Here is the target, a glyoxalase from Bacilli: MINQLDQVMLYVYDQEAAKNFWIEKLNFVEVSDVSNQAIRTIVLKPTKSSQTEIVLHDKAKVEAMSLGISTDTPSLMFGTDDIDKLYEDFQSKGIFVGELVESPQGRVFNFADSEDNYFAVKENK

And here is the nanobody we started from: QLQLVESGGGLVQAGGSMRLSCAASRNLGFDSMGWHRQAPGKQRELVAKIAGRKKDYADSVKGRFTISRDNTKNTVYLQMNSLKVEDTAVYYCAAFLGHLLKTYWGQGTQVTVSS

Modelled complex:
Amino acid sequence: MINQLDQVMLYVYDQEAAKNFWIEKLNFVEVSDVSNQAIRTIVLKPTKSSQTEIVLHDKAKVEAMSLGISTDTPSLMFGTDDIDKLYEDFQSKGIFVGELVESPQGRVFNFADSEDNYFAVKENK
Amino acid sequence: QLQLVESGGGLVQAGGSMRLSCAASRNLGFDSMGWHRQAPGKQRELVAKIAGRKKDYADSVKGRFTISRDNTKNTVYLQMNSLKVEDTAVYYCAAFLGHLLKTYWGQGTQVTVSS
Repeated sequence: MINQLDQVMLYVYDQEAAKNFWIEKLNFVEVSDVSNQAIRTIVLKPTKSSQTEIVLHDKAKVEAMSLGISTDTPSLMFGTDDIDKLYEDFQSKGIFVGELVESPQGRVFNFADSEDNYFAVKENK
Repeated sequence: QLQLVESGGGLVQAGGSMRLSCAASRNLGFDSMGWHRQAPGKQRELVAKIAGRKKDYADSVKGRFTISRDNTKNTVYLQMNSLKVEDTAVYYCAAFLGHLLKTYWGQGTQVTVSS
């Protein structure tokens, strides 16, 4: 049986800017950043102990392959232990955020990445 | 409560241009915003949507309509050029908030294209 989700692919137009956003502003950890035959693959994760990785792929190159796959940003929900502190930190770093509100999953806010793709963050229980 | 307020509709001659605007009363960080339309006797149809930098258009409006978004004003725009009589409809603003699986709708604005 499947027992974990290992990787989520994020397709971005500017891999360097996206890498800097996730590492420098969100403090993600670089797992790898390798190029093979002009294909650059960047692998990040939230913390050193995190199991799930985010893979940054070149959106324009994947679209040009005409493989019929979606390069749309998936709806992702991140978790944090202190959502008030995270919210203030994101604002101080100039990250675009929506209001912190109540939801069925608890307190939550949206934020935008360097390409205006949106993600949600909820407070861990 | 959240309101979506459309403006810019009205009467225009065929071949003309019109710009619709829609402002959200609150910044909830909408995952996407867009425009739908409903002509008399027809079902509501997607005209254009914007999510991040991705813009999607109905085939009937490609090359004539342009969607854009200003996140600092919580506003989405629809620039409509080379208008045709068949573009006559009520145009509705929509905003989608993913973590609530909720779409917010404006009240609609009438666009009438006369020959």

The site combined target strands, carrying Val108, Asn110 and Tyr118, with loops carrying Phe96 and the acidic Asp72, Glu99 and Glu115. The nanobody met it with all three binding loops, CDR1 to CDR3, and with framework residue Asn71. I'll number each chain sequentially, without an antibody numbering scheme. Every structure and outcome here was computed, and none was measured at the bench. Each mutant was built on, and compared with, the best design so far, which I'll call the reference.

Let's begin in CDR2. The Lys54 to Arg mutant was predicted to bind about as well as the starting design. Lysine had rested against target Asp72 and formed a salt bridge, and arginine, also long and positive, did the same. Binder Arg53 picked up a contact with target Tyr13, to no evident benefit, and the reference stayed.

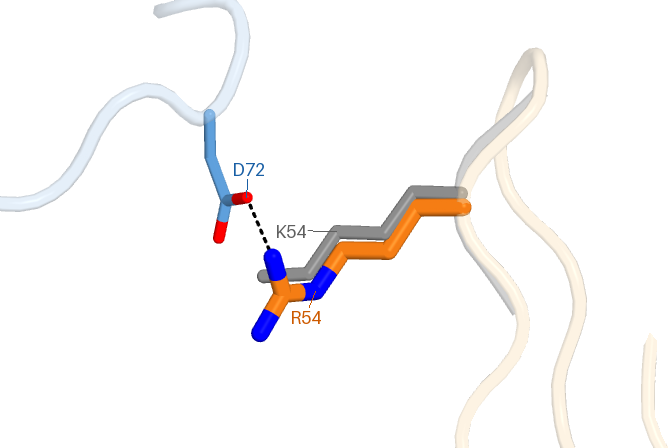
Lys54 to Arg beside target Asp72, with the old side chain gray, the new one orange and target residues blue, as in all the close-ups. These views use one predicted model apiece and draw its polar contacts as dashes; the text counts only contacts that most of the models share.

So here's the deal with Phe30 to Leu plus Lys54 to Asn: predicted binding was about the same. In CDR1, leucine grazed target Tyr118 just as phenylalanine had. Asn54 traded the salt bridge for hydrogen bonds to target Tyr13, Lys59 and Asp72, which suggests that a neutral polar group could serve there. Neither change was kept.

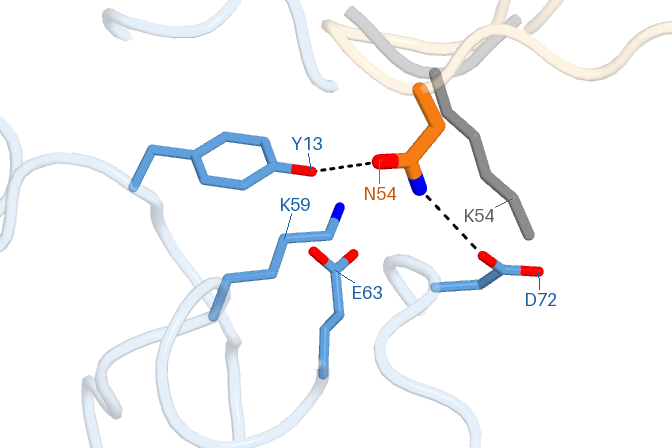
Lys54 to Asn with target Tyr13, Lys59, Glu63 and Asp72.

When introduced into CDR1, Asp31 to Gly improved predicted binding. Aspartate had hydrogen-bonded to target Asn110, whereas glycine only brushed target Tyr118. The backbone bond to Asn110 moved from binder Gly29 to Leu28, and in CDR3, His99 and Leu100 lost contact with target Val108 and Ser103, respectively. Those losses hardly explain a gain, though perhaps the loop settled more comfortably. This mutant became the reference.

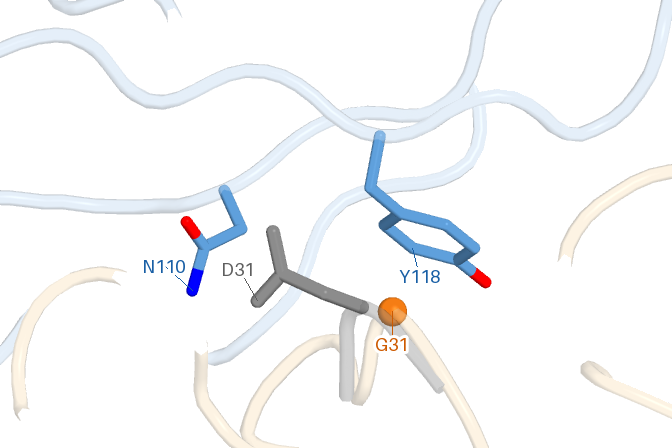
Asp31 to Gly with target Asn110 and Tyr118.

According to the modelling, Gly31 to Ala left binding essentially unaffected. Alanine, like glycine, made only glancing contact with target Tyr118. Apparently there was room for a methyl group, and glycine's unusual backbone freedom wasn't required. The reference kept Gly31.

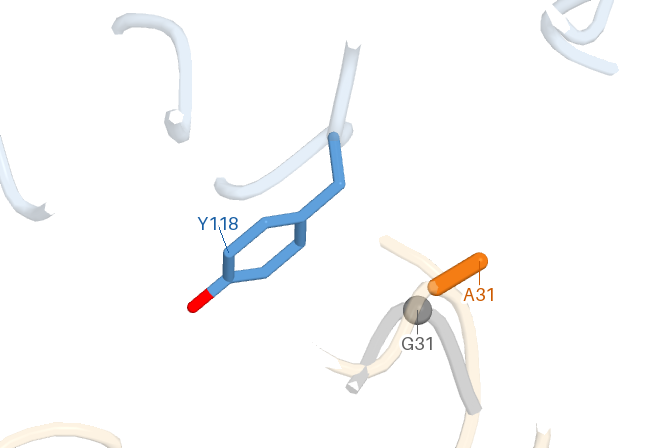
Gly31 to Ala beside target Tyr118.

The Gly31 to Tyr mutant behaved, in the prediction, as a severely compromised binder. Glycine had sat at the edge of target Tyr118, but with tyrosine the nanobody couldn't be placed reliably, so I have no new contacts to describe. A plausible reading is that the ring was too large for this spot.

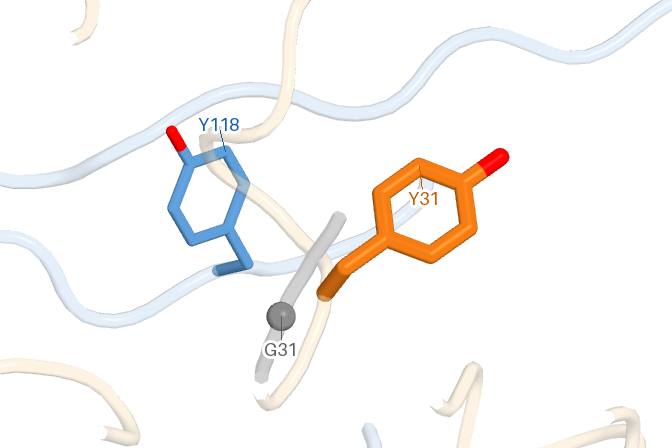
Gly31 to Tyr, laid onto the reference's pose, beside target Tyr118.

With Arg26 to Tyr, the story was this: predicted binding was far worse. The CDR1 arginine had lain against target Glu99 and made a salt bridge with it, and the mutant had no dependable bound arrangement. Tyrosine offers bulk and a hydroxyl but no positive charge, so I'd infer that the charge pair was an important anchor.

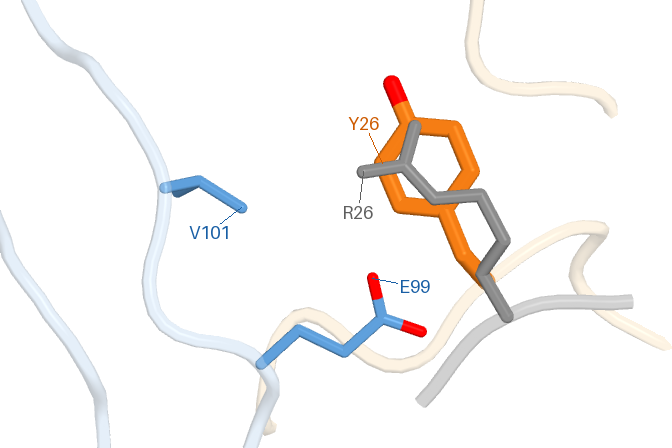
Arg26 to Tyr with target Glu99 and Val101.

Introduced together, Asn27 to Leu and His99 to Leu impaired predicted binding. In the reference, Asn27 of CDR1 lay against target Phe96, hydrogen-bonded to the backbone of target Val97, and paired backbone to backbone with target Glu99. Leucine, lacking a polar side chain, kept only that pairing. In CDR3, residue 99 shifted from target Met77 and Ala120 to Val108 and Asn110, while binder Gly29 regained its backbone bond to Asn110. The missing amide is a reasonable suspect, but either change could have been responsible.

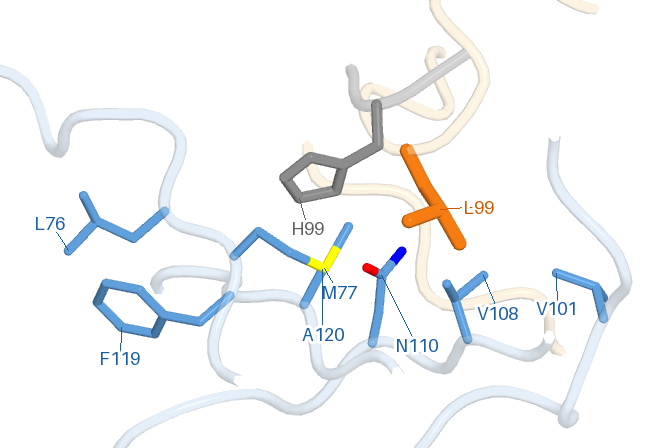
His99 to Leu among target Leu76, Met77, Val101, Val108, Asn110, Phe119 and Ala120.

As modelled, Asn27 to Phe with Phe30 to Ile decreased binding sharply, leaving no trustworthy picture of the complex. Phenylalanine couldn't supply asparagine's side-chain bond to target Val97. Isoleucine, which branches close to the backbone, might also have disturbed the loop where Phe30 had skimmed target Tyr118. We can't separate the two effects.

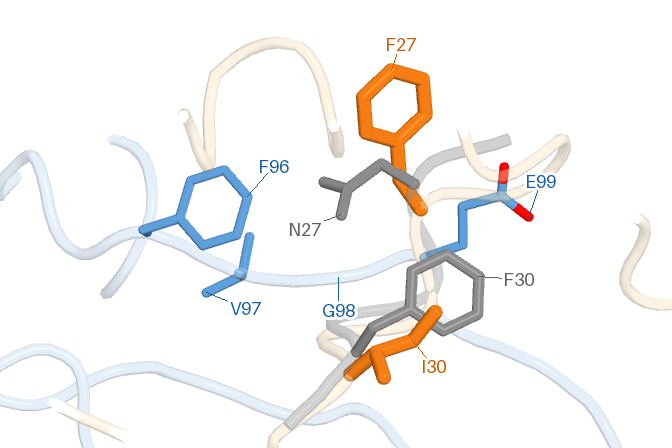
Asn27 to Phe and Phe30 to Ile, with target Phe96, Val97, Gly98 and Glu99.

The Leu28 to Tyr mutant came out as equivalent to the reference in predicted binding. Leucine had leaned on target Glu99, while tyrosine leaned on target Val101 and preserved the backbone bond to target Asn110. Binder Asn27 lost its contact with target Phe96 but added a backbone bond to Glu99, and binder His99 reached target Val108. These exchanges seemed to balance, and Leu28 stayed.

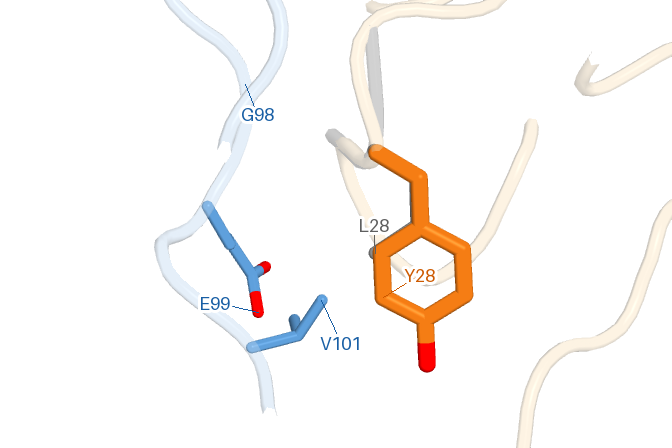
Leu28 to Tyr with target Gly98, Glu99 and Val101.

Here's how Leu28 to Gln went: it was predicted to bind worse. The backbone bond to target Asn110 survived, but the packing against target Glu99 disappeared with nothing in its place. Leucine and tyrosine both offered a broad nonpolar surface, and the more polar glutamine probably made a poor substitute for that.

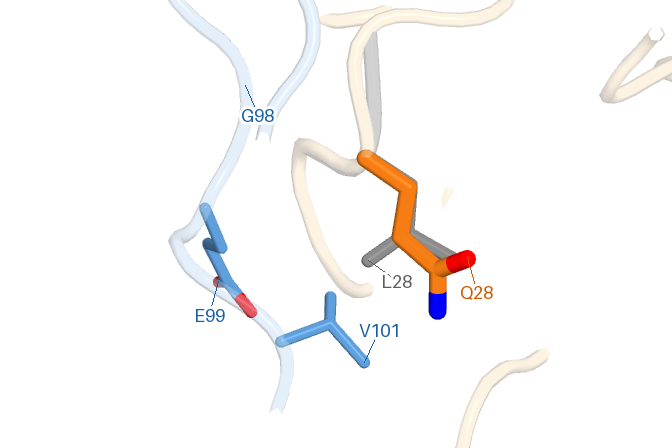
Leu28 to Gln with target Gly98, Glu99 and Val101.

When Gly29 to Asn and Arg53 to Tyr went into the binder, predicted binding fell steeply, and no convincing complex emerged. Gly29 had lightly touched target Gly98, Asn110 and Tyr118, where a side chain might not fit. Arg53 had rested on target Tyr13 and Glu115, and tyrosine removed a positive charge beside that glutamate. Either change, or both, could account for the drop.

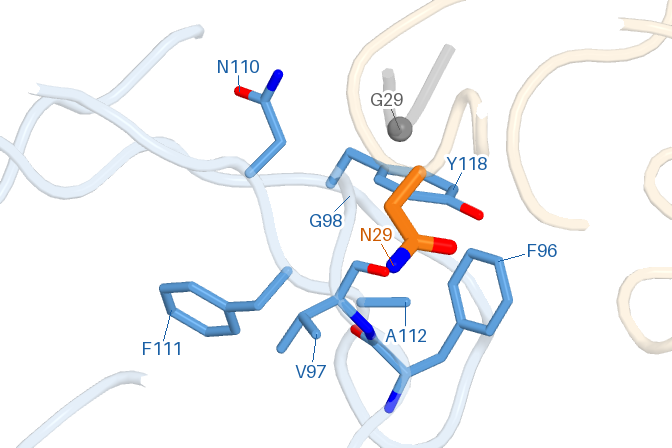
Gly29 to Asn, laid onto the reference's pose, among target Phe96, Val97, Gly98, Asn110, Phe111, Ala112 and Tyr118.

According to the prediction, Gly31 to Asn left binding about where it was. Where glycine had merely brushed target Tyr118, asparagine hydrogen-bonded to target Asn110, and the backbone bond to that residue passed from binder Leu28 to Gly29. Binder Arg53 also bonded to the backbone of target Ser114, and binder His99 touched target Val108. Notice that extra contacts didn't make a better design. The reference was unchanged.

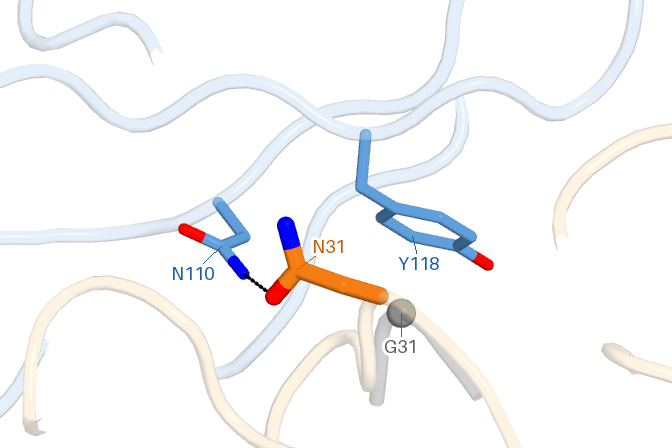
Gly31 to Asn with target Asn110 and Tyr118.

The Asn27 to Lys mutant was modelled as a weaker binder. Lysine retained the contact with target Phe96 and the backbone pairing with target Glu99, and binder Gly29 gained a backbone bond to target Asn110. What vanished was the hydrogen bond to the backbone of target Val97. Because this change came alone, it made a stronger case that asparagine's short amide mattered.

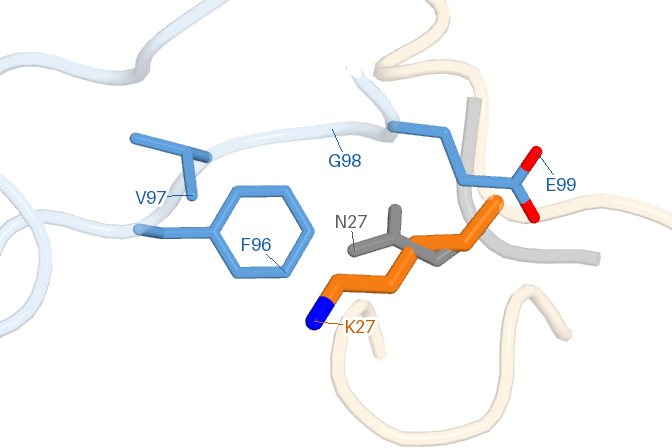
Asn27 to Lys with target Phe96, Val97, Gly98 and Glu99.

So here's what happened with Phe30 to Asn: computed binding was far worse, with no reliable placement on the target. Phenylalanine had scarcely touched target Tyr118, so direct contacts don't explain this. Since leucine had been tolerated in a double mutant, I'd suggest that a suitably shaped hydrophobic residue here helped support CDR1 itself.

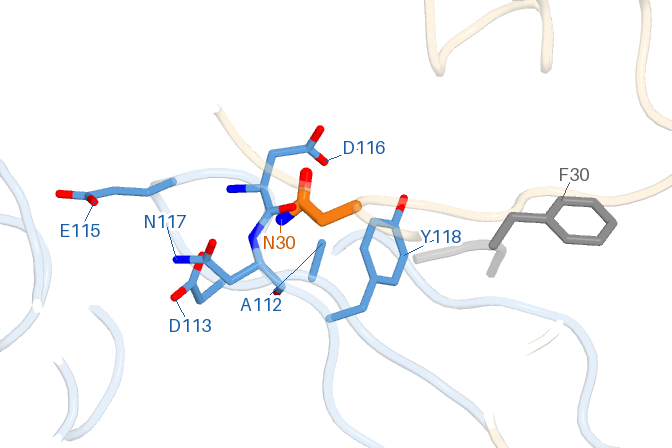
Phe30 to Asn, laid onto the reference's pose, with target Ala112, Asp113, Glu115, Asp116, Asn117 and Tyr118.

Put into this binder, Leu28 to Glu greatly impaired predicted binding. Leucine had lain against target Glu99, with its backbone bonded to target Asn110, and the mutant gave no credible bound structure. Glutamate is about the size of glutamine but fared worse, which points to repulsion from Glu99 on top of the lost nonpolar surface.

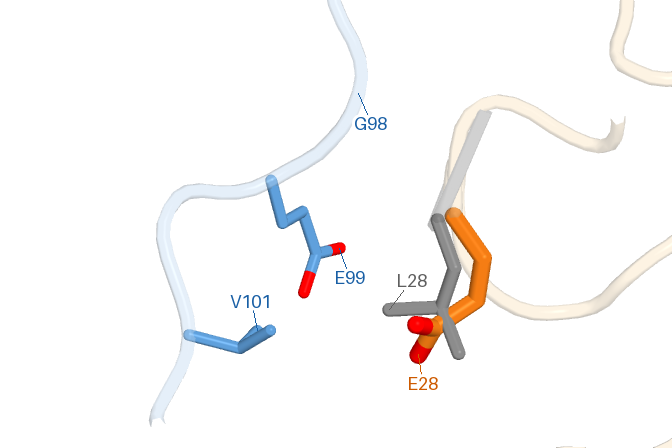
Leu28 to Glu with target Gly98, Glu99 and Val101.

By the computed result, Asn27 to Arg with Leu100 to Asp decreased binding drastically, and the bound arrangement was uncertain. Arginine replaced the amide that had bonded to target Val97. Leu100 had no persistent target contact in the reference, although aspartate there added negative charge to a binder facing an acidic site. The result fit the earlier losses at position 27 without isolating that change.

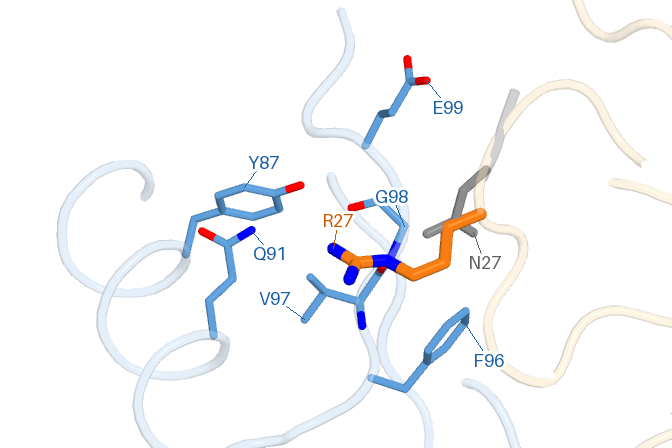
Asn27 to Arg, laid onto the reference's pose, with target Tyr87, Gln91, Phe96, Val97, Gly98 and Glu99.

The mutant combining Gly31 to Asp with His99 to Trp behaved as an improved binder in the prediction. Histidine had contacted target Met77 and Ala120, while tryptophan's larger ring system spread over target Val101, Ser103, Val108 and Ala120, a mostly nonpolar patch. Asp31 hydrogen-bonded to target Asn110 and settled against target Tyr118, and the backbone bond to Asn110 returned from binder Leu28 to Gly29. Aspartate had earlier been worse than glycine, so it's tempting to credit tryptophan, but it wasn't tested alone and the two may have cooperated. Both were carried into the new reference.

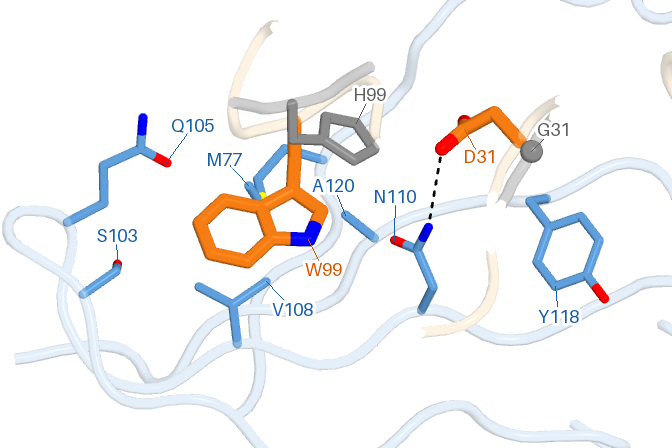
His99 to Trp and Gly31 to Asp, with target Met77, Ser103, Gln105, Val108, Asn110, Tyr118 and Ala120.

And here's the deal with Leu101 to Glu, in CDR3: it was predicted to bind better. Neither side chain made lasting contact with the target, so the contacts offer no explanation. Glutamate may have suited an exposed position or influenced the loop's shape, but that's conjecture. This mutant became the reference.

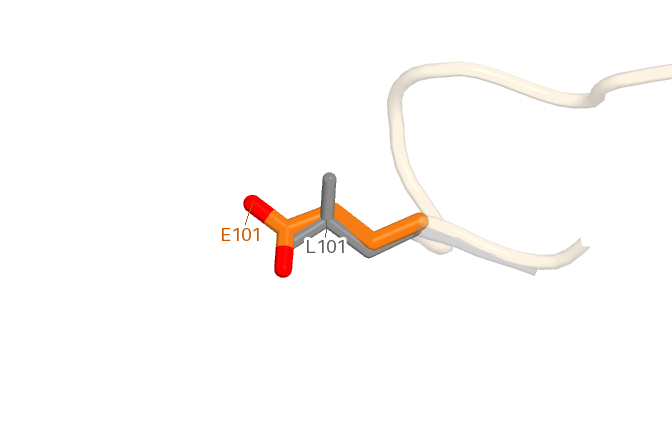
Leu101 to Glu, with no target residue close enough to be drawn.

When introduced into that reference, Asp31 to Asn had no appreciable effect on predicted binding. Asparagine kept the hydrogen bond to target Asn110 and gave up the packing against target Tyr118. In this setting, the negative charge seemed neither necessary nor costly, and Asp31 stayed.

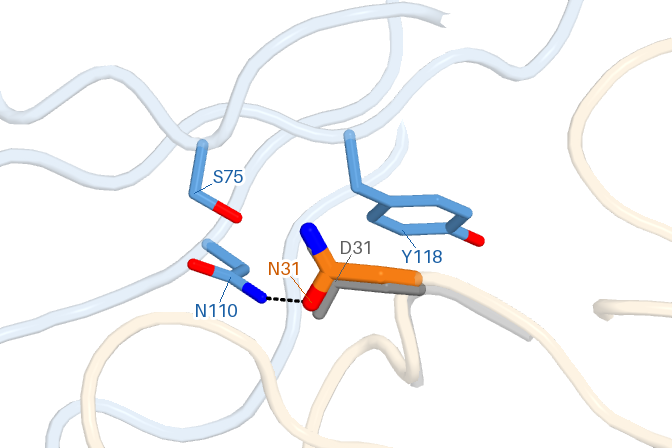
Asp31 to Asn with target Ser75, Asn110 and Tyr118.

That brings us to the best design overall. It differed from the start only by His99 to Trp and Leu101 to Glu, since position 31 had gone to glycine and back. It was predicted to bind far better than the starting nanobody, and its interface was modelled with confidence.

Here is its sequence: QLQLVESGGGLVQAGGSMRLSCAASRNLGFDSMGWHRQAPGKQRELVAKIAGRKKDYADSVKGRFTISRDNTKNTVYLQMNSLKVEDTAVYYCAAFLGWLEKTYWGQGTQVTVSS

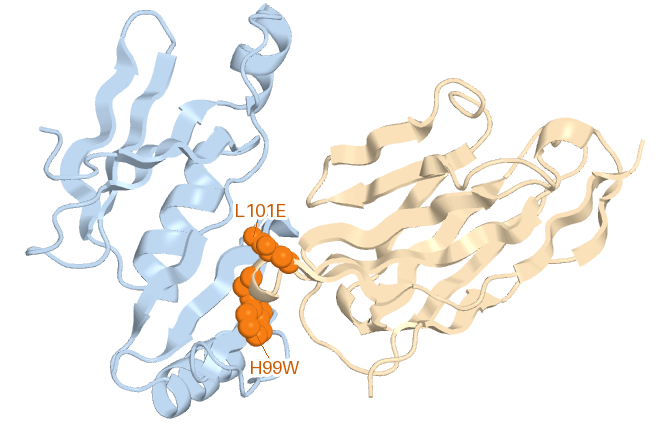
The whole final complex, with the target pale blue, the binder pale orange, and the changed side chains, Trp99 and Glu101, as orange spheres.

So what did this target want from a binder? The predictions favored a closely fitted CDR1. That meant a positive Arg26 for target Glu99, and the short amide of Asn27 for the target's Val97 backbone and neighboring Phe96. Binder position 28 did best with a nonpolar face, from leucine or tyrosine, and position 30 accepted phenylalanine or leucine. Gly29 offered its backbone to target Asn110 and looked worth keeping, although it was only changed in a pair. Position 31 accommodated small or modest side chains, with the preference apparently depending on the rest of the binder.

Beyond CDR1, the favored design had a large aromatic at binder position 99, introduced alongside Asp31, which ended up covering target Met77, Val101, Ser103, Val108 and Ala120. Glutamate was preferred to leucine at binder position 101, off the contact surface. Binder Arg53 met target Tyr13, Ser114 and Glu115, while position 54 reached target Asp72 with lysine, arginine or asparagine. Framework Asn71, never varied, engaged target Phe96 and Tyr118.

As for what to avoid in the binder, the predictions argued against giving up the positive charge at 26, replacing the asparagine at 27, putting glutamine or especially glutamate at 28, placing a small polar residue at 30, and crowding position 31 with a bulky ring.